Designing a minibinder for a DUF4326 domain-containing protein

The binder covers a surface made mostly of loops, where positively charged arginine and lysine side chains lie among glycines, small hydrophobic residues and a tyrosine. This surface belongs to the target, a DUF4326 domain-containing protein from unclassified Caudoviricetes. The 88-residue binder meets it with its first helix, its third strand and nearby loops. All structures and binding effects described here are computed, not measured in a laboratory.

Target sequence: MTAKGRVLNMKRDGYPADAVCIDRGTAYGNPYVIGVHGKTRDEVCDLHMEYARKRAAENPAWLEYLRGKDIVCYCKPKRCHGDNYTILLYGDAS

Starting binder: GKKIERYRAIVVSARTGKIIKKDMDFEAEDMDDMNDKSDEIIVKTVMAQGYYDIWPMREMPDAKGNVRVDVSVDGILKFIAYIINLNQ

This is the structural model for those sequences.
Amino acid sequence: MTAKGRVLNMKRDGYPADAVCIDRGTAYGNPYVIGVHGKTRDEVCDLHMEYARKRAAENPAWLEYLRGKDIVCYCKPKRCHGDNYTILLYGDAS
Amino acid sequence: GKKIERYRAIVVSARTGKIIKKDMDFEAEDMDDMNDKSDEIIVKTVMAQGYYDIWPMREMPDAKGNVRVDVSVDGILKFIAYIINLNQ
Repeated sequence: MTAKGRVLNMKRDGYPADAVCIDRGTAYGNPYVIGVHGKTRDEVCDLHMEYARKRAAENPAWLEYLRGKDIVCYCKPKRCHGDNYTILLYGDAS
Repeated sequence: GKKIERYRAIVVSARTGKIIKKDMDFEAEDMDDMNDKSDEIIVKTVMAQGYYDIWPMREMPDAKGNVRVDVSVDGILKFIAYIINLNQ
């Protein structure tokens, strides 16, 4: 039984020792930029969801590496691409 | 409500340090807003150089809130952006 990982804001919540950073520049960054690929946070997060589904289907190990681990960003409580990983791993937003 | 802070972006060539564009000032209400706005500025600046597959890869902020961003094009580091917190 694997505990459900959380989506944390590293400034608000800290950076737990086993957490994985999902900011741009990591394997888990959102490649879509507000003002470039979409007008809104929702639009770029929606683009990321489609991208993440495809990547996980092609290489399930990439997504499974995150299972049971906290993931950290600067976004929360705003919607972020980290929520997409939670949906894909556990079937609901964190 | 929220405290608005001012930032300045500069983009340079990673290889030579040549300034590509400087004094790109913006305001942000928190670090998430700063990251979003600076990413847009950086990507648009690098797109203006004729590039497309652009990945800004930011470092953690320093104690003053300044951020270095390594900018890769097609998997190769080509630019560095510096984001400077102007609030003192």

Every swap is made in the binder. Each variant is compared with the parent sequence, meaning the best design up to that point.

Does Ile10Lys/Glu40Leu/Trp55His leave the binder's predicted affinity intact?

Result: No, predicted affinity drops. In the parent sequence, Glu40 on the helix lies against target Gly35, and Trp55 on the third strand meets target Arg24 and Pro31. Ile10, on the first strand, has no lasting target contact. The variant cannot be placed reliably on the target, so the cause is unclear.

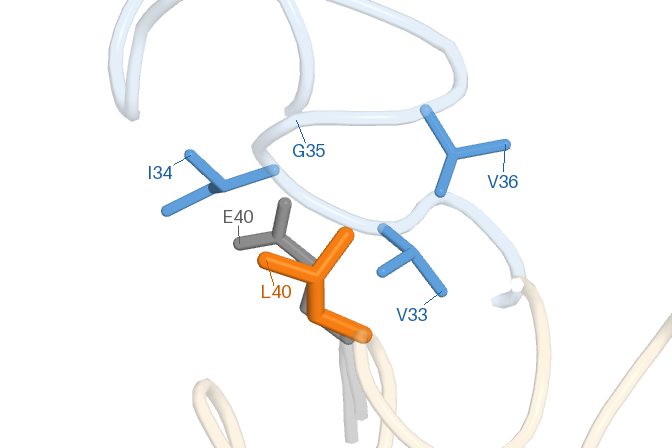
Glu40Leu near target Val33 to Val36, with the old side chain gray, the new one orange and target residues blue. These views use one predicted model apiece and draw its polar contacts as dashes; the discussion ignores those that don't recur across predictions.

Would the Glu40Asn/Pro61Phe variant be expected to bind less well than the parent sequence?

Result: Yes, less well. The swaps shorten and neutralize the side chain beside target Gly35 and replace a loop proline that rests on target Tyr74. Losing proline's rigidity may loosen that loop, but there is no dependable model of the complex to confirm it.

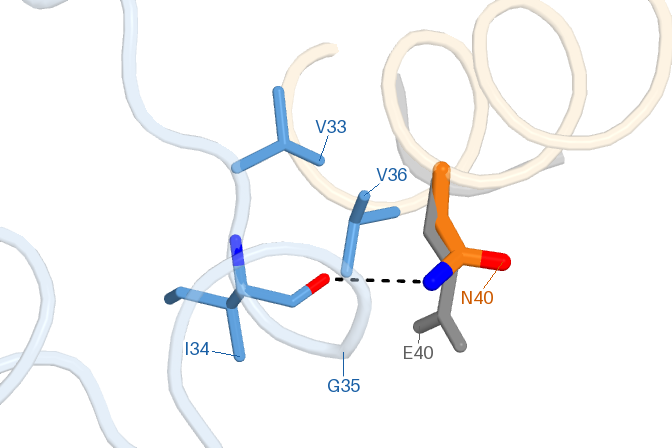
Glu40Asn with target Val33, Ile34, Gly35 and Val36.

Could Asp36Gly/Met60Leu give the target a stronger predicted partner?

Result: No, a weaker one is predicted. Binder Asp36 forms a salt bridge from the helix to target Arg41, while loop residue Met60 touches target Met10. Glycine cannot form that bridge and tends to destabilize helices, though the variant's binding position is too uncertain to settle the cause.

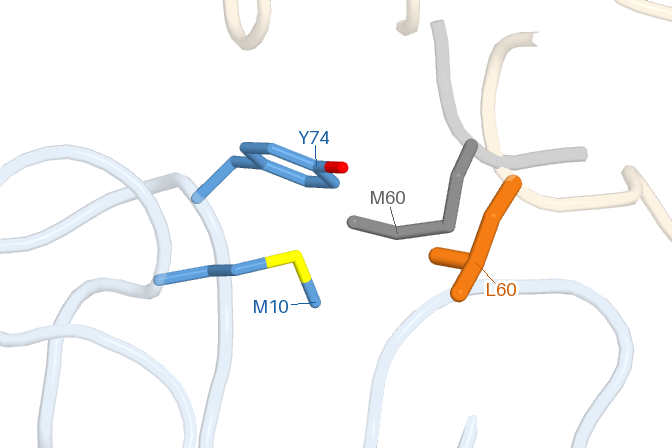
Met60Leu with target Met10 and Tyr74.

What does Glu29Lys/Lys44Gln do to modelled binding?

Result: It impairs modelled binding. The binder's loop residue Glu29 pairs with target Lys78, and its helix residue Lys44 touches target Val36 and hydrogen-bonds to the backbone of target Gly35. A lysine at position 29 could turn attraction into repulsion, but no trustworthy arrangement emerges to show this.

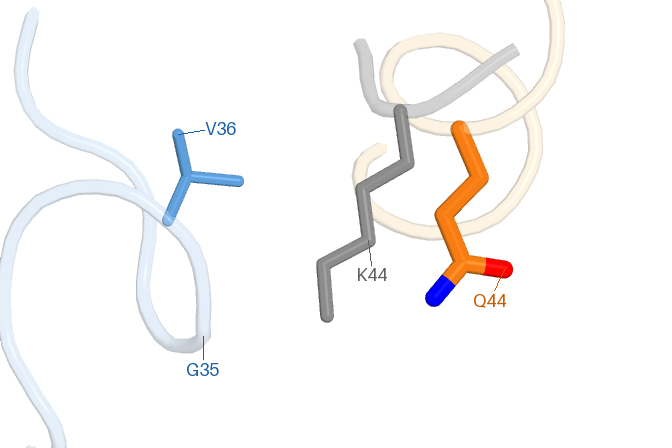
Lys44Gln with target Gly35 and Val36.

Does Met31Tyr/Asp36Asn raise predicted binding?

Result: It does, and this variant becomes the parent sequence. On the binder helix, Met31 touches only target Tyr74, whereas the larger Tyr31 also reaches target Lys11. Binder Asn36 gives up the salt bridge to target Arg41 and settles against target Ile34. Broader packing may outweigh the lost charge pair, although neither swap can be credited alone.

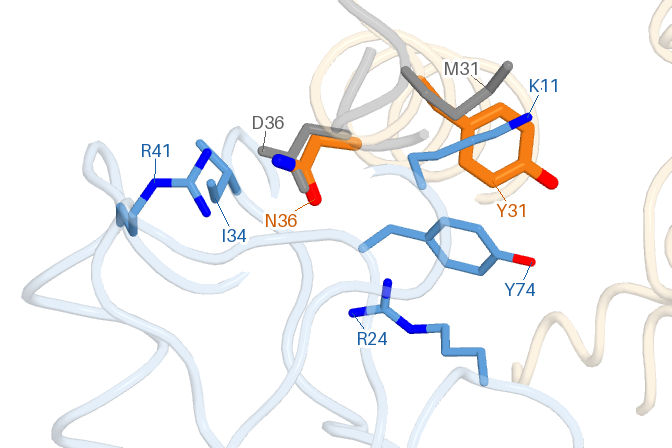
Asp36Asn and Met31Tyr with target Lys11, Arg24, Ile34, Arg41 and Tyr74.

If we swap in Asn35Ser/Val43Glu, is the binder predicted to hold on any differently?

Result: Yes, its predicted hold weakens. On the helix, Asn35 only grazes target Asp23 and Tyr74, and serine keeps no consistent contact. Glu43 retains valine's contact with target Val36, reaches target His37 and forms a salt bridge with target Arg24, while contacts along the binder strand shift. These added contacts do not explain the decline.

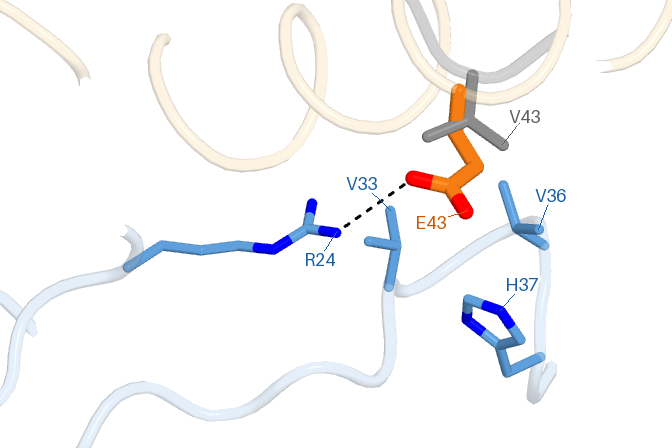
Val43Glu with target Arg24, Val33, Val36 and His37.

Does Pro56Ile/Arg58Pro leave computed affinity where it is?

Result: No, computed affinity actually increases, and both strand swaps are carried forward. Ile56 keeps proline's contact with target Arg24 and adds a backbone hydrogen bond with target Gly25. Pro58 nestles against target Arg24, which Arg58 only brushes, and binder Asn35 now hydrogen-bonds to that same arginine. Better backbone pairing and the removal of a positive charge near target Arg24 may both help.

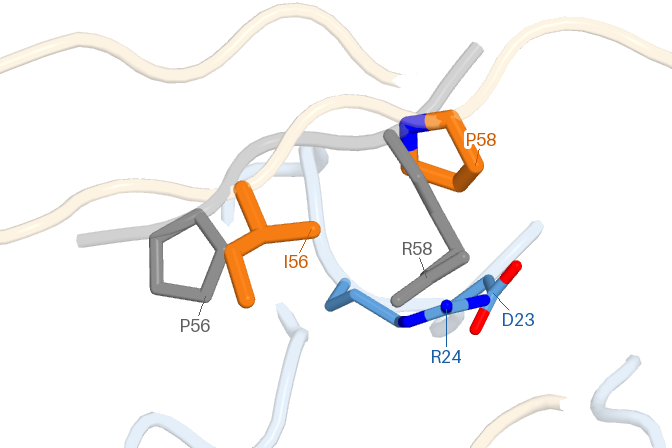
Arg58Pro and Pro56Ile with target Asp23 and Arg24.

Would Asp39Leu/Val43Tyr be expected to bind less well than the parent sequence?

Result: Yes, far less well. On the helix, Leu39 still touches target Arg24 and Val33 but cannot make aspartate's salt bridge to the arginine. Tyr43 spreads from target Val36 to Val33 and His37, and binder Asn35 loses its hydrogen bond. Extra packing seems a poor exchange for the polar partners of target Arg24.

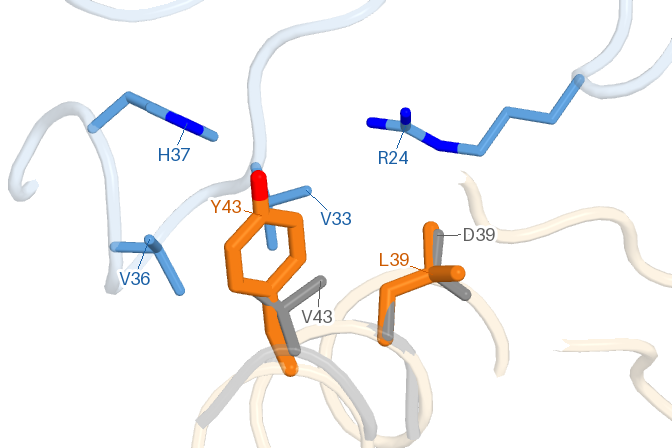
Val43Tyr and Asp39Leu with target Arg24, Val33, Val36 and His37.

Does Asn35Asp/Trp55Thr offer the target a stronger predicted partner?

Result: No, a much weaker one is predicted. In the parent sequence, Asn35 hydrogen-bonds to target Arg24, and Trp55 now lies over target Gly25 and Thr26. Aspartate might seem a natural match for arginine, but the variant finds no convincing position on the target, leaving the loss unexplained.

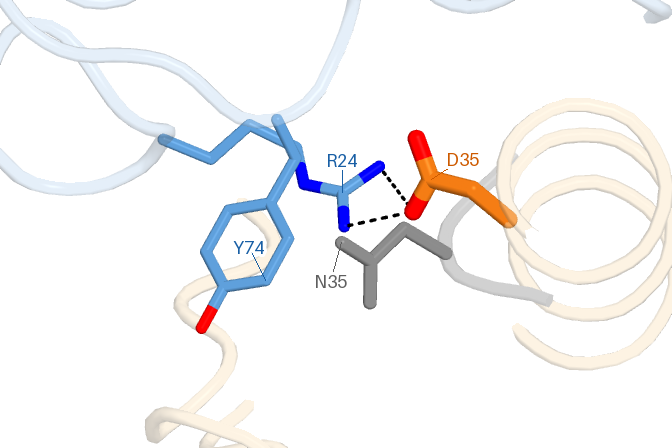
Asn35Asp with target Arg24 and Tyr74.

What does Asn35Ser/Val43Glu/Ile56Ala do to computed binding?

Result: It greatly impairs computed binding. Binder Asn35 and Ile56, both against target Arg24, become smaller, and a charge replaces the valine beside target Val36. The arginine may be left less well enclosed, though the new contacts cannot be established.

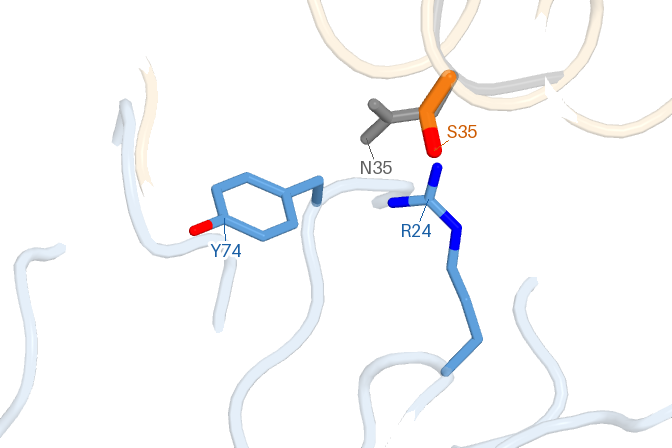
Asn35Ser with target Arg24 and Tyr74, the variant overlaid on the earlier design's pose.

Does Asp32Phe/Trp55Ser raise modelled binding?

Result: It doesn't; modelled binding falls sharply. Asp32 on the binder helix forms salt bridges with target Arg41 and Lys78. Phenylalanine touches target Ile34, Arg41, Tyr74 and Cys75 but offers no charge, a likely cost at this positive patch. Binder Ser55 also loses tryptophan's contacts, and Ile56 slips off target Arg24.

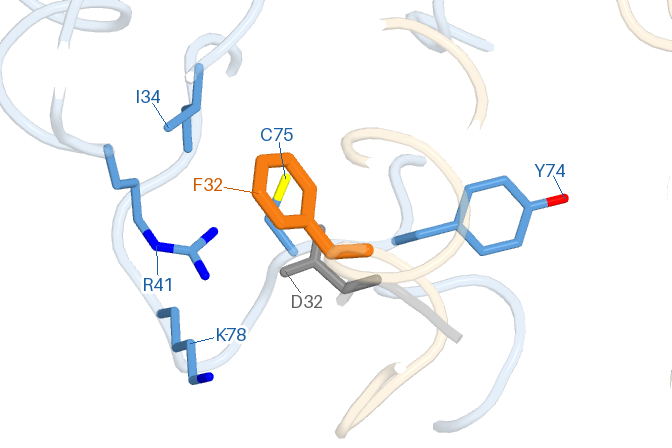
Asp32Phe with target Ile34, Arg41, Tyr74, Cys75 and Lys78.

With Asn36Glu/Glu40His swapped in, does the binder's predicted hold change?

Result: Yes, it is predicted to hold on far less well. The original helix residues lie against target Ile34 and Gly35, respectively. A longer acid and a ring may fit that loop poorly, but the modelled complex is too uncertain to tell.

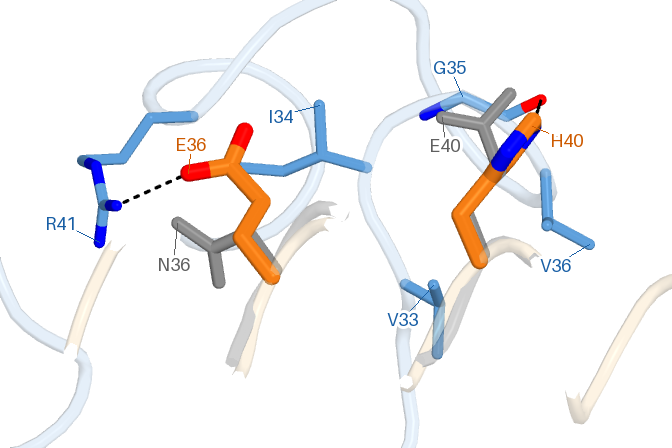
Glu40His and Asn36Glu with target Val33 to Val36 and Arg41.

Does Asn35His/Pro58Gln leave predicted affinity intact?

Result: No, predicted affinity drops steeply. Binder His35 hydrogen-bonds to target Asp23 instead of Arg24 and leans on target Tyr74. Gln58 merely skims the arginine that proline rests against, and binder Asp39 loses touch with target Val33. Both swaps withdraw contact from target Arg24, which plausibly accounts for the drop.

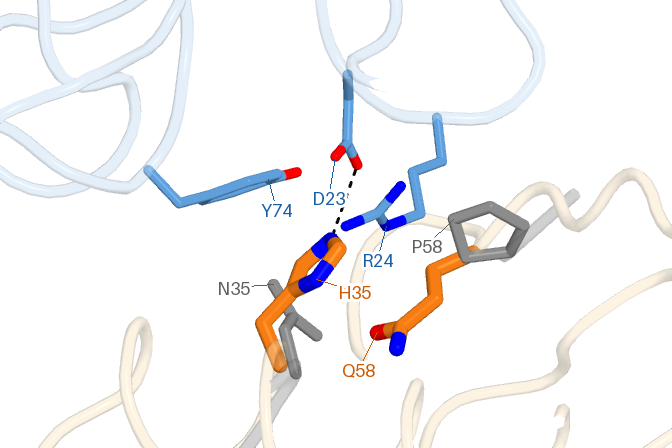
Asn35His and Pro58Gln with target Asp23, Arg24 and Tyr74.

Would Asp32Trp/Asn35Glu be expected to bind less well than the parent sequence?

Result: Yes, much less well. Like phenylalanine, Trp32 trades the salt bridges to target Arg41 and Lys78 for wider packing. Glu35 replaces asparagine's hydrogen bond to target Arg24 with a salt bridge, but sits close to the negative target Asp23. Lost attraction and new repulsion probably both contribute.

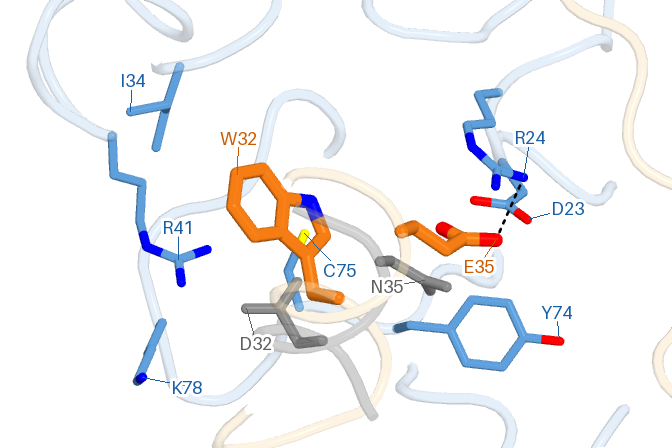
Asp32Trp and Asn35Glu with target Asp23, Arg24, Ile34, Arg41, Tyr74, Cys75 and Lys78.

Could Lys2Pro/Trp55Lys/Met60Lys give the target a stronger predicted partner?

Result: Yes, a stronger one is predicted, and it becomes the parent sequence. None of the new residues stays in contact with the target. The binder gives up Trp55's contact with target Gly25 and Thr26 and Met60's faint touch on target Tyr74. Replacing loop residue Lys2 removes a positive charge near target Lys78, which may relieve repulsion, but that swap is not tested alone.

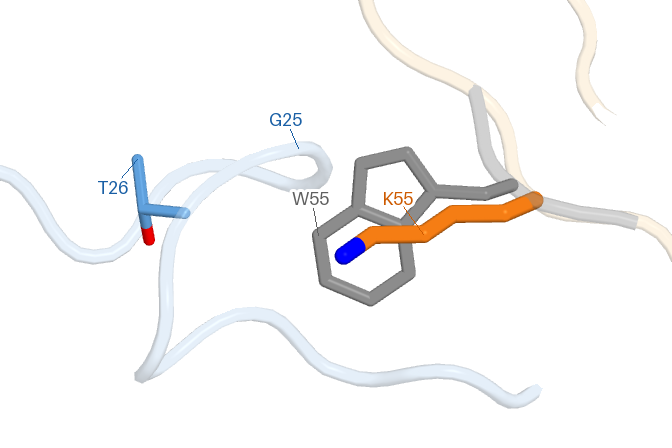
Trp55Lys with target Gly25 and Thr26.

What does Asn35Asp/Ile56Asn do to modelled binding?

Result: It severely impairs modelled binding. Asp35 turns the hydrogen bond with target Arg24 into a salt bridge, yet brings a negative charge near target Asp23. Asn56 hardly reaches target Arg24 and Gly25, losing isoleucine's packing and backbone hydrogen bond. Either change could be responsible.

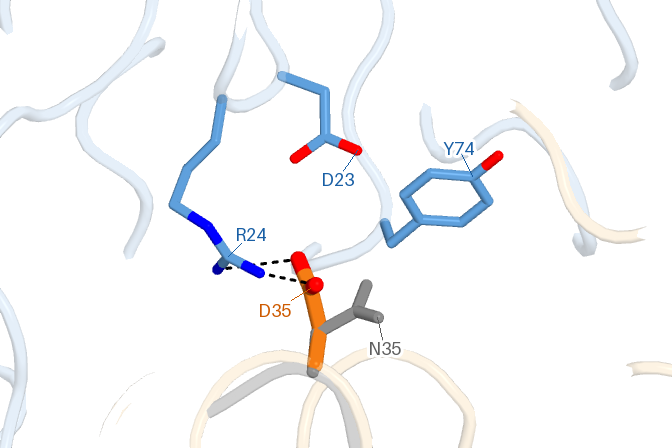
Asn35Asp with target Asp23, Arg24 and Tyr74.

The best design overall carries Lys2Pro/Met31Tyr/Asp36Asn/Trp55Lys/Pro56Ile/Arg58Pro/Met60Lys. It is predicted to bind far better than the starting binder, and its interface is modelled with confidence.

Final binder: GPKIERYRAIVVSARTGKIIKKDMDFEAEDYDDMNNKSDEIIVKTVMAQGYYDIKIMPEKPDAKGNVRVDVSVDGILKFIAYIINLNQ

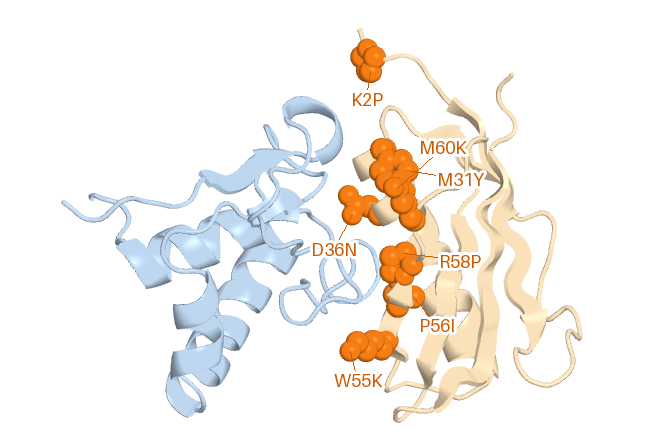
The whole final complex, with the target pale blue, the binder pale orange and side chains that differ from the start as orange spheres.

The predictions favor a binder that surrounds target Arg24 with an acid at position 39, a neutral amide at 35, and nonpolar isoleucine and proline at 56 and 58, with a backbone hydrogen bond from 56 to target Gly25. They also favor a small acid at 32 to pair with target Arg41 and Lys78, with binder Asp30 sharing that lysine. Binder Tyr31 covers target Lys11 and Tyr74, while binder Asn36, Glu40, Val43 and Lys44 follow the target loop from Ile34 to Val36.

The predictions disfavor aromatic rings at 32, loss of the acid at 39, a charged or bulky residue at 43, and a small or polar one at 56. Every variant that replaces Asn35 fares worse, and like charges near target Asp23 or Lys78 appear best avoided. Because the swaps always come in groups, these preferences are inferences, but together they suggest that this surface rewards matched charges and close contact with its Arg24 more than added bulk.